# Antibody substitutions against UPF0102 protein AB198_00040

The target, UPF0102 protein AB198_00040 from bacteria: MYNKNFSKEPTEKQKIGQIGEDRACEYLEKNGYGVIERNYLKKWGEIDIVAKKASKIHFIEVKSVSRNLEDVTHVTKDTYNPEDNMHPWKLERLGRAVQSYLLDRNVPDEVEWQFDLVTVYIDMNKRLSRVEIMEDLVL

The starting antibody Fv, with VH and VL each numbered sequentially: VH: EVQLQQSGPELVKPGASVKISCKASGYIVRFYNMNWVKQSHGKNLEWIGLIDGSRGKTRYNQKFKGKATLTVDKSSRTAYMELLSLTSEDSAVYYCARQRLMNRYMDVWGAGTTVTVSS VL: DIQMTQTTSSLSASLGDRVTISCRASQDISNFLHWYQQKPDGTVNLLIFYASSLASGVPSRFSGSGSGTDYSLTISNLEQEDIATYFCQQGYSSTWTFGGGTKLEIK

Co-folded model of the target and the binder:
Amino acid sequence: MYNKNFSKEPTEKQKIGQIGEDRACEYLEKNGYGVIERNYLKKWGEIDIVAKKASKIHFIEVKSVSRNLEDVTHVTKDTYNPEDNMHPWKLERLGRAVQSYLLDRNVPDEVEWQFDLVTVYIDMNKRLSRVEIMEDLVL
Amino acid sequence: EVQLQQSGPELVKPGASVKISCKASGYIVRFYNMNWVKQSHGKNLEWIGLIDGSRGKTRYNQKFKGKATLTVDKSSRTAYMELLSLTSEDSAVYYCARQRLMNRYMDVWGAGTTVTVSS
Amino acid sequence: DIQMTQTTSSLSASLGDRVTISCRASQDISNFLHWYQQKPDGTVNLLIFYASSLASGVPSRFSGSGSGTDYSLTISNLEQEDIATYFCQQGYSSTWTFGGGTKLEIK
Repeated sequence: MYNKNFSKEPTEKQKIGQIGEDRACEYLEKNGYGVIERNYLKKWGEIDIVAKKASKIHFIEVKSVSRNLEDVTHVTKDTYNPEDNMHPWKLERLGRAVQSYLLDRNVPDEVEWQFDLVTVYIDMNKRLSRVEIMEDLVL
Repeated sequence: EVQLQQSGPELVKPGASVKISCKASGYIVRFYNMNWVKQSHGKNLEWIGLIDGSRGKTRYNQKFKGKATLTVDKSSRTAYMELLSLTSEDSAVYYCARQRLMNRYMDVWGAGTTVTVSS
Repeated sequence: DIQMTQTTSSLSASLGDRVTISCRASQDISNFLHWYQQKPDGTVNLLIFYASSLASGVPSRFSGSGSGTDYSLTISNLEQEDIATYFCQQGYSSTWTFGGGTKLEIK
């Protein structure tokens, strides 16, 4: 049984996460994605955003980072393996949730899907954000 | 019953290439990656890389980039590994091993394919 | 790459014994530690995943423990079929690595 905590006041971390997810959805809609579902949640895992583009399903993890935005525009560092930008426990939870989603929604075998990471950099003082996407992670 | 059937032993000359196979049966391939693992001298295990059973997307151990190429034929449910520019250092037993997507371990292994590089 | 160390390369024990095989990681791997058994004929089986979870069909005399950098596989009530080489593997980083293996022999 899953019970959601009905706390009246979100923490700063929760506020940053909510802003990040909202900005991610705005970015996705602006870039030709159709957001199908947000916060698909199971006891064993979760998917932040499920979106569709060109008949492909995108399972999206949103990472929110609070920081000052300066003239340097590249804040996501290219890594040798892009998957290293995600904590392994989050990857495992995402994978369990994706399998559940594909079965629960009866997604046909021929429908392609991929994993994407959206990073939202948020400057709370200036009320600015920057969105970066790493597409088609192999997990 | 889940099965991974690997191709038979290979005896090859230095400088040549070899392509070995791993045929999957008994499970839904779209929920799994196929991994390849090298065992040298009956001892050391090295992860070579993986390929997504649905999309054919790969992830390699950097050590094996340029040495190994992973592919999959979805219609025959067969994964392939090609080894290039063989040397005696490539003589080993090569395993394919199934991994459920997002799991960080390999739950079913093939029986292994022995590759012997000799002049 | 994360280095995985099994300091005991071979181990000899009697039937019915309790044996413990150790595996150490060069950094914290957050329980992304798995154990495999390789039989003398080369057959490889998953025993333990995520440090302590028993794989399907594996006898309860096998157990895994540990956290952080230090992990152990324990075999209680050793049986003849347990003659094998045991490998640990980390799945924490994007490049997976194995320990050097511990060969278990029965006197």

All structures here, and all judgments of whether binding rises, falls or holds, come from computation rather than measurement.

## Step 1: VH R30->G and VH R100->G

Q: The starting design is the first template. In CDR-H1, R30 lies against target D109, forms a salt bridge with it and hydrogen-bonds to the backbone of target V107 and P108. In CDR-H3, R100 hydrogen-bonds to target Q99. What if both become glycine?

A: Predicted affinity decreases sharply, and the antibody can no longer be placed reliably. Glycine has no side chain to make these bonds, though this step cannot separate the two losses. The template stays.

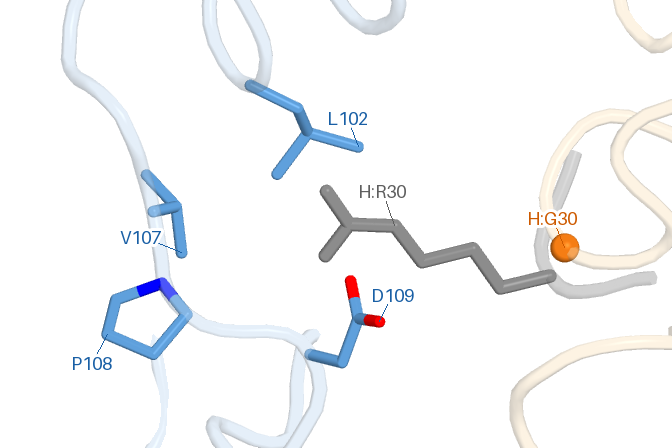
VH R30->G near target L102, V107, P108 and D109, with the old side chain gray, the new one orange and target residues blue. Throughout, dashed lines are the polar contacts of just the one model drawn; the description keeps to bonds found in a majority of the models.

## Step 2: VL F32->L

Q: F32 in CDR-L1 rests against target P88 and W89. How does leucine fare here?

A: Predicted binding is essentially unchanged, so the template stands. Leucine touches both residues, suggesting that a nonaromatic hydrophobic group can serve. Elsewhere, VL S94 stops packing against target N81.

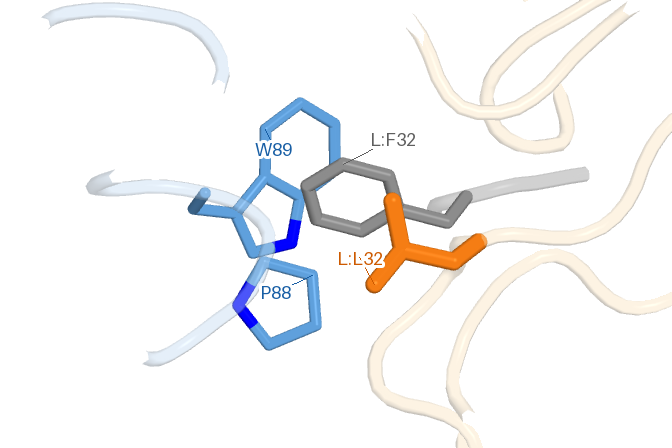
VL F32->L beside target P88 and W89.

## Step 3: VH L50->I

Q: L50 in CDR-H2 only grazes target V138. What does its isomer isoleucine do?

A: The predicted effect is neutral, and the substitution is not kept. Isoleucine packs against V138, and VH L101 gains contact with target F115, but these hydrophobic additions apparently count for little.

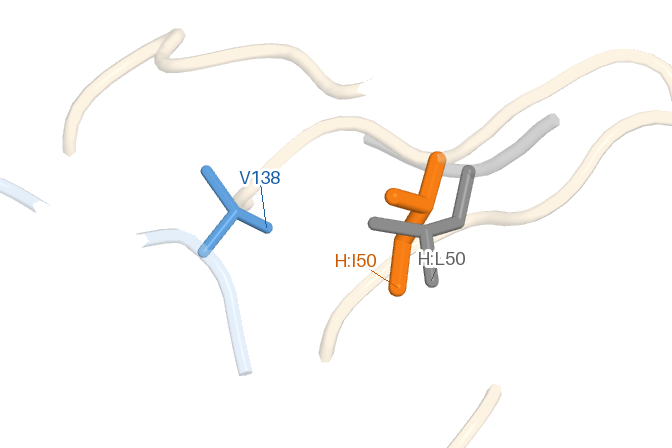
VH L50->I beside target V138.

## Step 4: VL F32->V

Q: What happens when valine, smaller than leucine, replaces the F32 ring that meets target P88 and W89?

A: Predicted affinity holds about level. Valine keeps P88 but no longer reaches W89, so that contact seems dispensable at this position. The template retains F32.

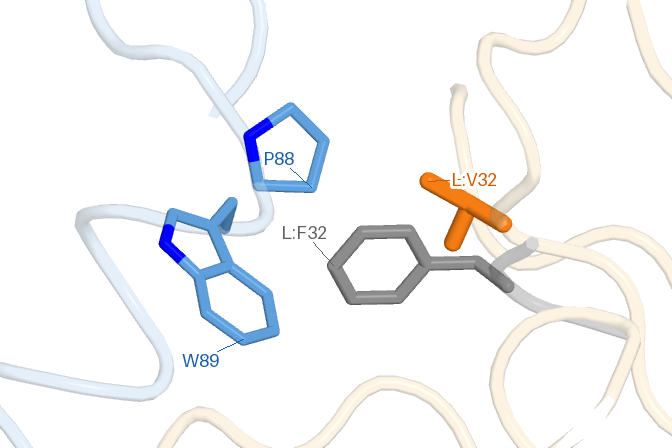
VL F32->V with target P88 and W89.

## Step 5: VH R59->W and VL T95->I

Q: R59 in CDR-H2 packs against target V138 and hydrogen-bonds to its backbone, while T95 in CDR-L3 brushes target N81. What follows from making both more hydrophobic?

A: Predicted binding is about the same, and neither substitution is adopted. Tryptophan keeps the V138 packing without the hydrogen bond, and isoleucine makes no lasting contact. VL S94 also loses its contacts with target N81 and the bond from its own backbone to target D84. The contacts do not explain why these losses cost so little.

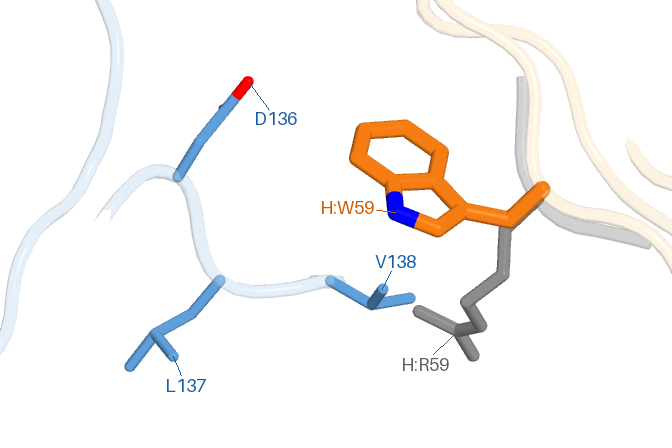
VH R59->W near target D136, L137 and V138, with the old binder laid onto the new pose.

## Step 6: VL F32->L and VL Y92->W

Q: F32 touches target P88 and W89, and Y92 in CDR-L3 also leans on P88. How does a smaller side chain at 32 combine with a larger ring at 92?

A: The predicted effect is again neutral, leaving the template as it is. Leucine preserves the old contacts, while tryptophan covers P88 and extends to target H87. This patch appears to accept varied hydrophobic shapes.

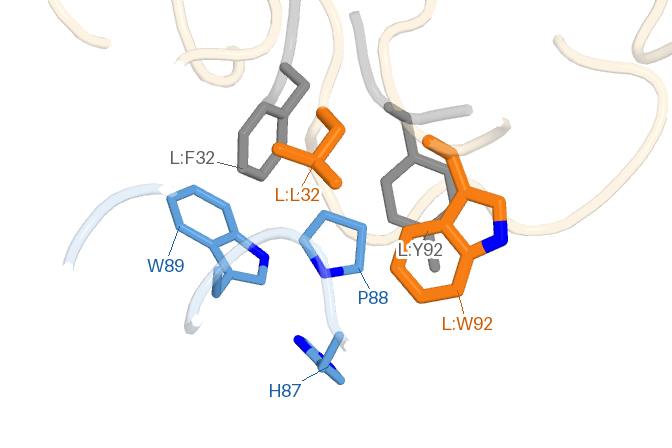
VL F32->L and VL Y92->W around target H87, P88 and W89.

## Step 7: VH R30->N

Q: R30 bonds to target D109 and the backbone of target V107 and P108. What if it alone changes, to asparagine?

A: Predicted binding is greatly reduced, with no dependable model of the complex. Asparagine can donate hydrogen bonds but is short and uncharged, so arginine's reach, its charge or both probably matter. R30 stays.

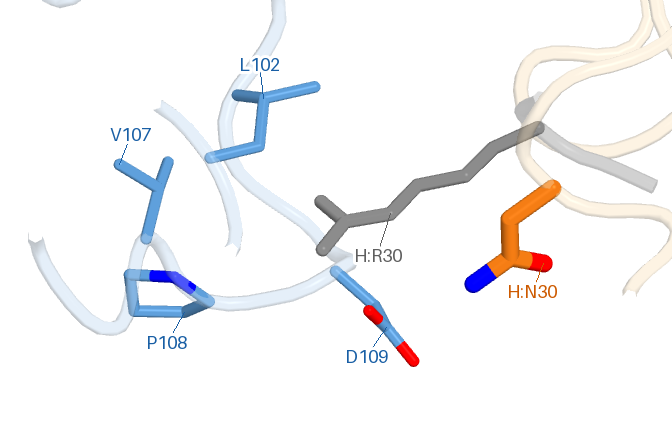
VH R30->N near target L102, V107, P108 and D109.

## Step 8: VH R30->F and VL Y50->R

Q: R30 engages the target's V107 to D109 loop, and Y50 in CDR-L2 packs against target E92. What results from a ring at the first site and a positive charge at the second?

A: The predicted effect is strongly negative, the binding position becomes uncertain, and both substitutions are dropped. Phenylalanine offers neither charge nor side-chain hydrogen bonds. Losing R30 could account for the result, as in step 7, so VL Y50->R cannot be judged separately.

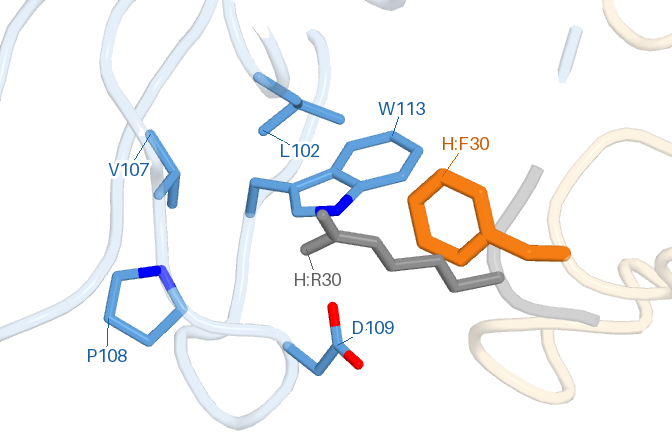
VH R30->F near target L102, V107, P108, D109 and W113.

## Step 9: VH L101->F

Q: L101 in CDR-H3 touches target W113. How does phenylalanine compare?

A: Predicted affinity increases, and this design becomes the template. The ring contacts target G95, Q99, W113, F115 and L139, probably filling a largely hydrophobic space between helix and strands better than leucine does.

The neighbors adjust too. VH M102 trades target L94 and F115 for R96 and Q99, and VH R59 gains a hydrogen bond to the target L139 backbone as VH Q99 loses one.

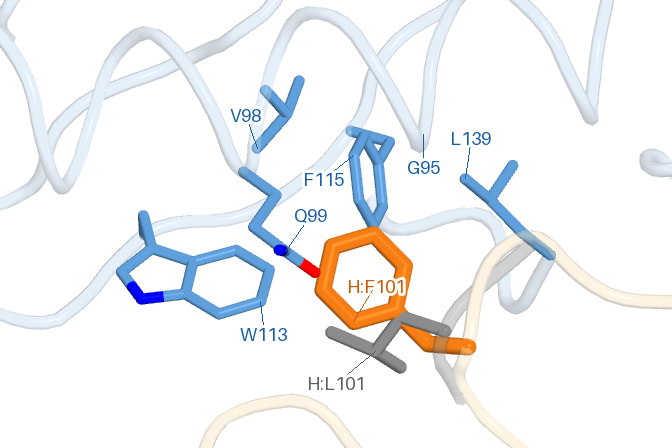
VH L101->F among target G95, V98, Q99, W113, F115 and L139.

## Step 10: VH N103->R

Q: In the template carrying F101, N103 of CDR-H3 makes only glancing contact with target E92. What does arginine do beside this acid?

A: Predicted affinity decreases, so N103 remains. A salt bridge to E92 does form, but VH F101 loses target W113, VH M102 loses target Q99, and VH R59 loses its bond to the target L139 backbone. Accommodating arginine may disturb the loop more than the bridge repays.

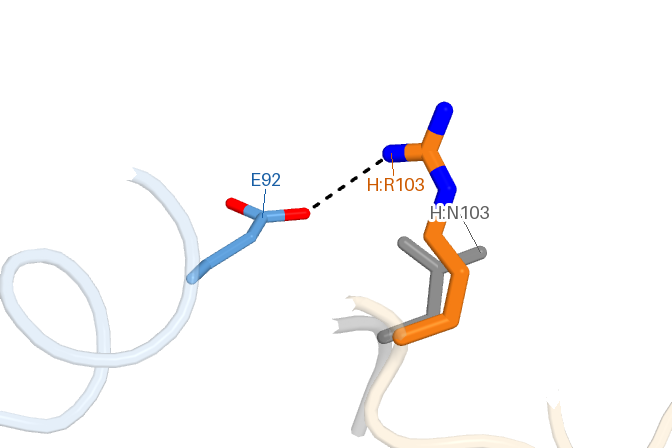
VH N103->R beside target E92.

## Step 11: VL S94->T

Q: S94 in CDR-L3 sits against target N81 and hydrogen-bonds to it and to target D84, which its backbone also binds. What is the effect of threonine's extra methyl group?

A: Predicted binding is reduced, and the template keeps serine. Threonine holds no steady contact despite its hydroxyl, perhaps because the branch crowds this polar site. VH M102 also loses target Q99, and VH R104 loses a hydrogen bond to the target L139 backbone.

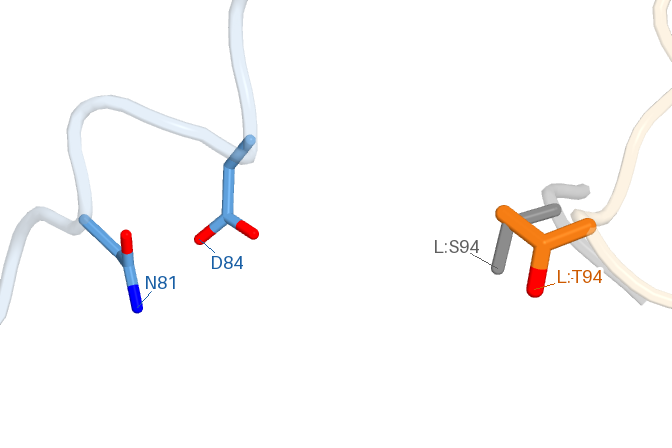
VL S94->T near target N81 and D84.

## Step 12: VH M102->F

Q: M102 in CDR-H3 lies along a target helix, touching E92, G95, R96 and Q99. What happens with phenylalanine in its place?

A: The predicted effect is positive, and F102 joins F101 in the template. The partners are the same, so the contacts alone do not explain the gain. A rigid, flat ring may fit better than flexible methionine over the surface left open by glycine G95.

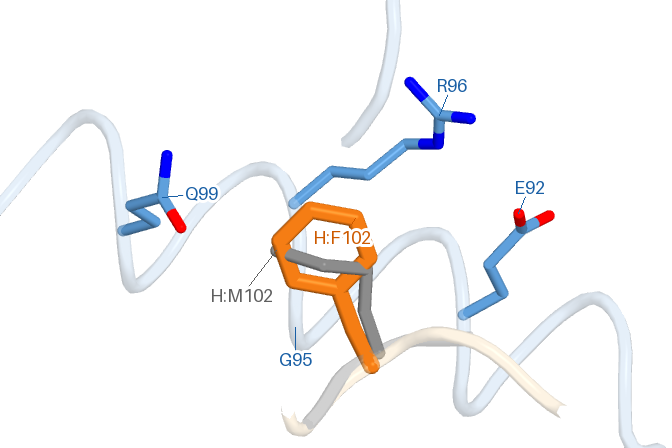
VH M102->F against target E92, G95, R96 and Q99.

## Step 13: VH F31->A

Q: F31 in CDR-H1 meets target Q99, L102 and L103 farther along that helix. How does alanine perform?

A: Predicted affinity decreases steeply, so F31 stays. Alanine makes no stable contact, probably leaving the leucines uncovered. The losses spread, with VH R55 leaving target F115 and VH F101 leaving target Q99.

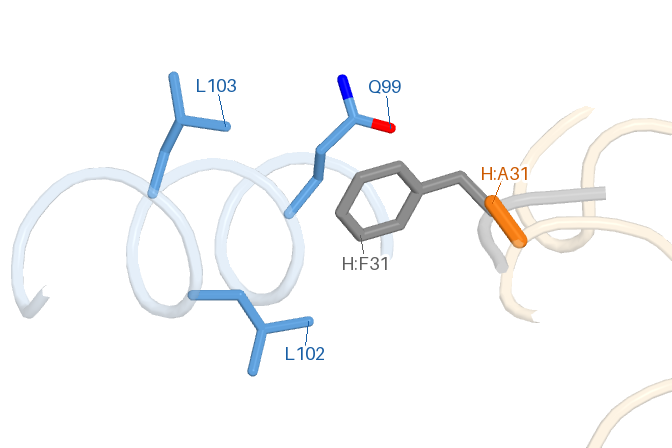
VH F31->A near target Q99, L102 and L103.

## Step 14: VH D52->Y and VH N103->K

Q: D52 in CDR-H2 has no consistent target partner, and N103 just skims target E92. What do tyrosine and lysine do together?

A: Predicted binding is improved, and both enter the template. Tyrosine packs against target V138, and lysine forms a salt bridge with E92. VH R55 gives up packing on target W113 and F115 and its bond to the target L137 backbone. It now touches target E112 and bonds to the W113 backbone, close to the like charge of target K56.

Neither substitution can be credited alone. Arginine made the E92 bridge with a negative predicted effect in step 10, so the bridge itself is no guarantee.

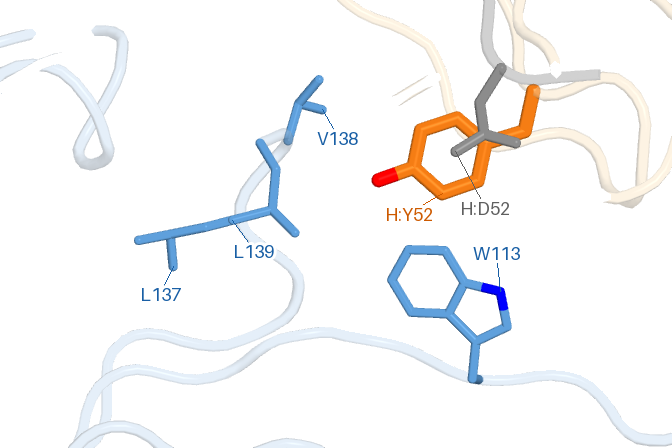
VH D52->Y near target W113, L137, V138 and L139.

## The final design

The best design carries VH D52->Y, L101->F, M102->F and N103->K, with VL unaltered. Its interface is modelled confidently, and its predicted binding is greatly improved over the start.

Final sequence: VH: EVQLQQSGPELVKPGASVKISCKASGYIVRFYNMNWVKQSHGKNLEWIGLIYGSRGKTRYNQKFKGKATLTVDKSSRTAYMELLSLTSEDSAVYYCARQRFFKRYMDVWGAGTTVTVSS VL: DIQMTQTTSSLSASLGDRVTISCRASQDISNFLHWYQQKPDGTVNLLIFYASSLASGVPSRFSGSGSGTDYSLTISNLEQEDIATYFCQQGYSSTWTFGGGTKLEIK

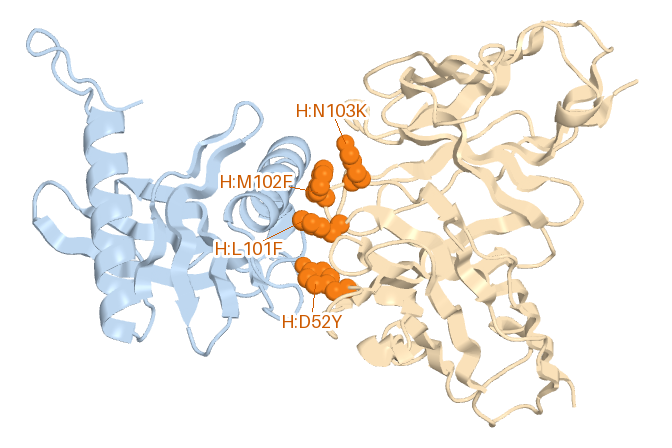
The whole final complex, with the target pale blue, the binder pale orange and side chains that differ from the start as orange spheres.

## What this target wants

The predictions favor aromatic side chains along the target helix from E92 to L103: phenylalanine at VH 31 over the leucines, at VH 101 between the helix and W113, and at VH 102 over G95. They also favor arginine at VH 30 for target D109 and the adjacent backbone, and a small serine at VL 94 for target N81 and D84.

VH Y52 against target V138 and VH K103 opposite target E92 are supported only as a pair. VH R55 and K57 form salt bridges with target D136, though neither is varied here. VL 32, VL 92 and VH 50 tolerate the hydrophobic alternatives tried, without predicted gain.

The predictions argue against replacing VH R30 with an uncharged residue, trimming VH F31 to alanine, branching VL S94 to threonine, or putting arginine at VH 103, where a new salt bridge comes at the expense of neighboring packing.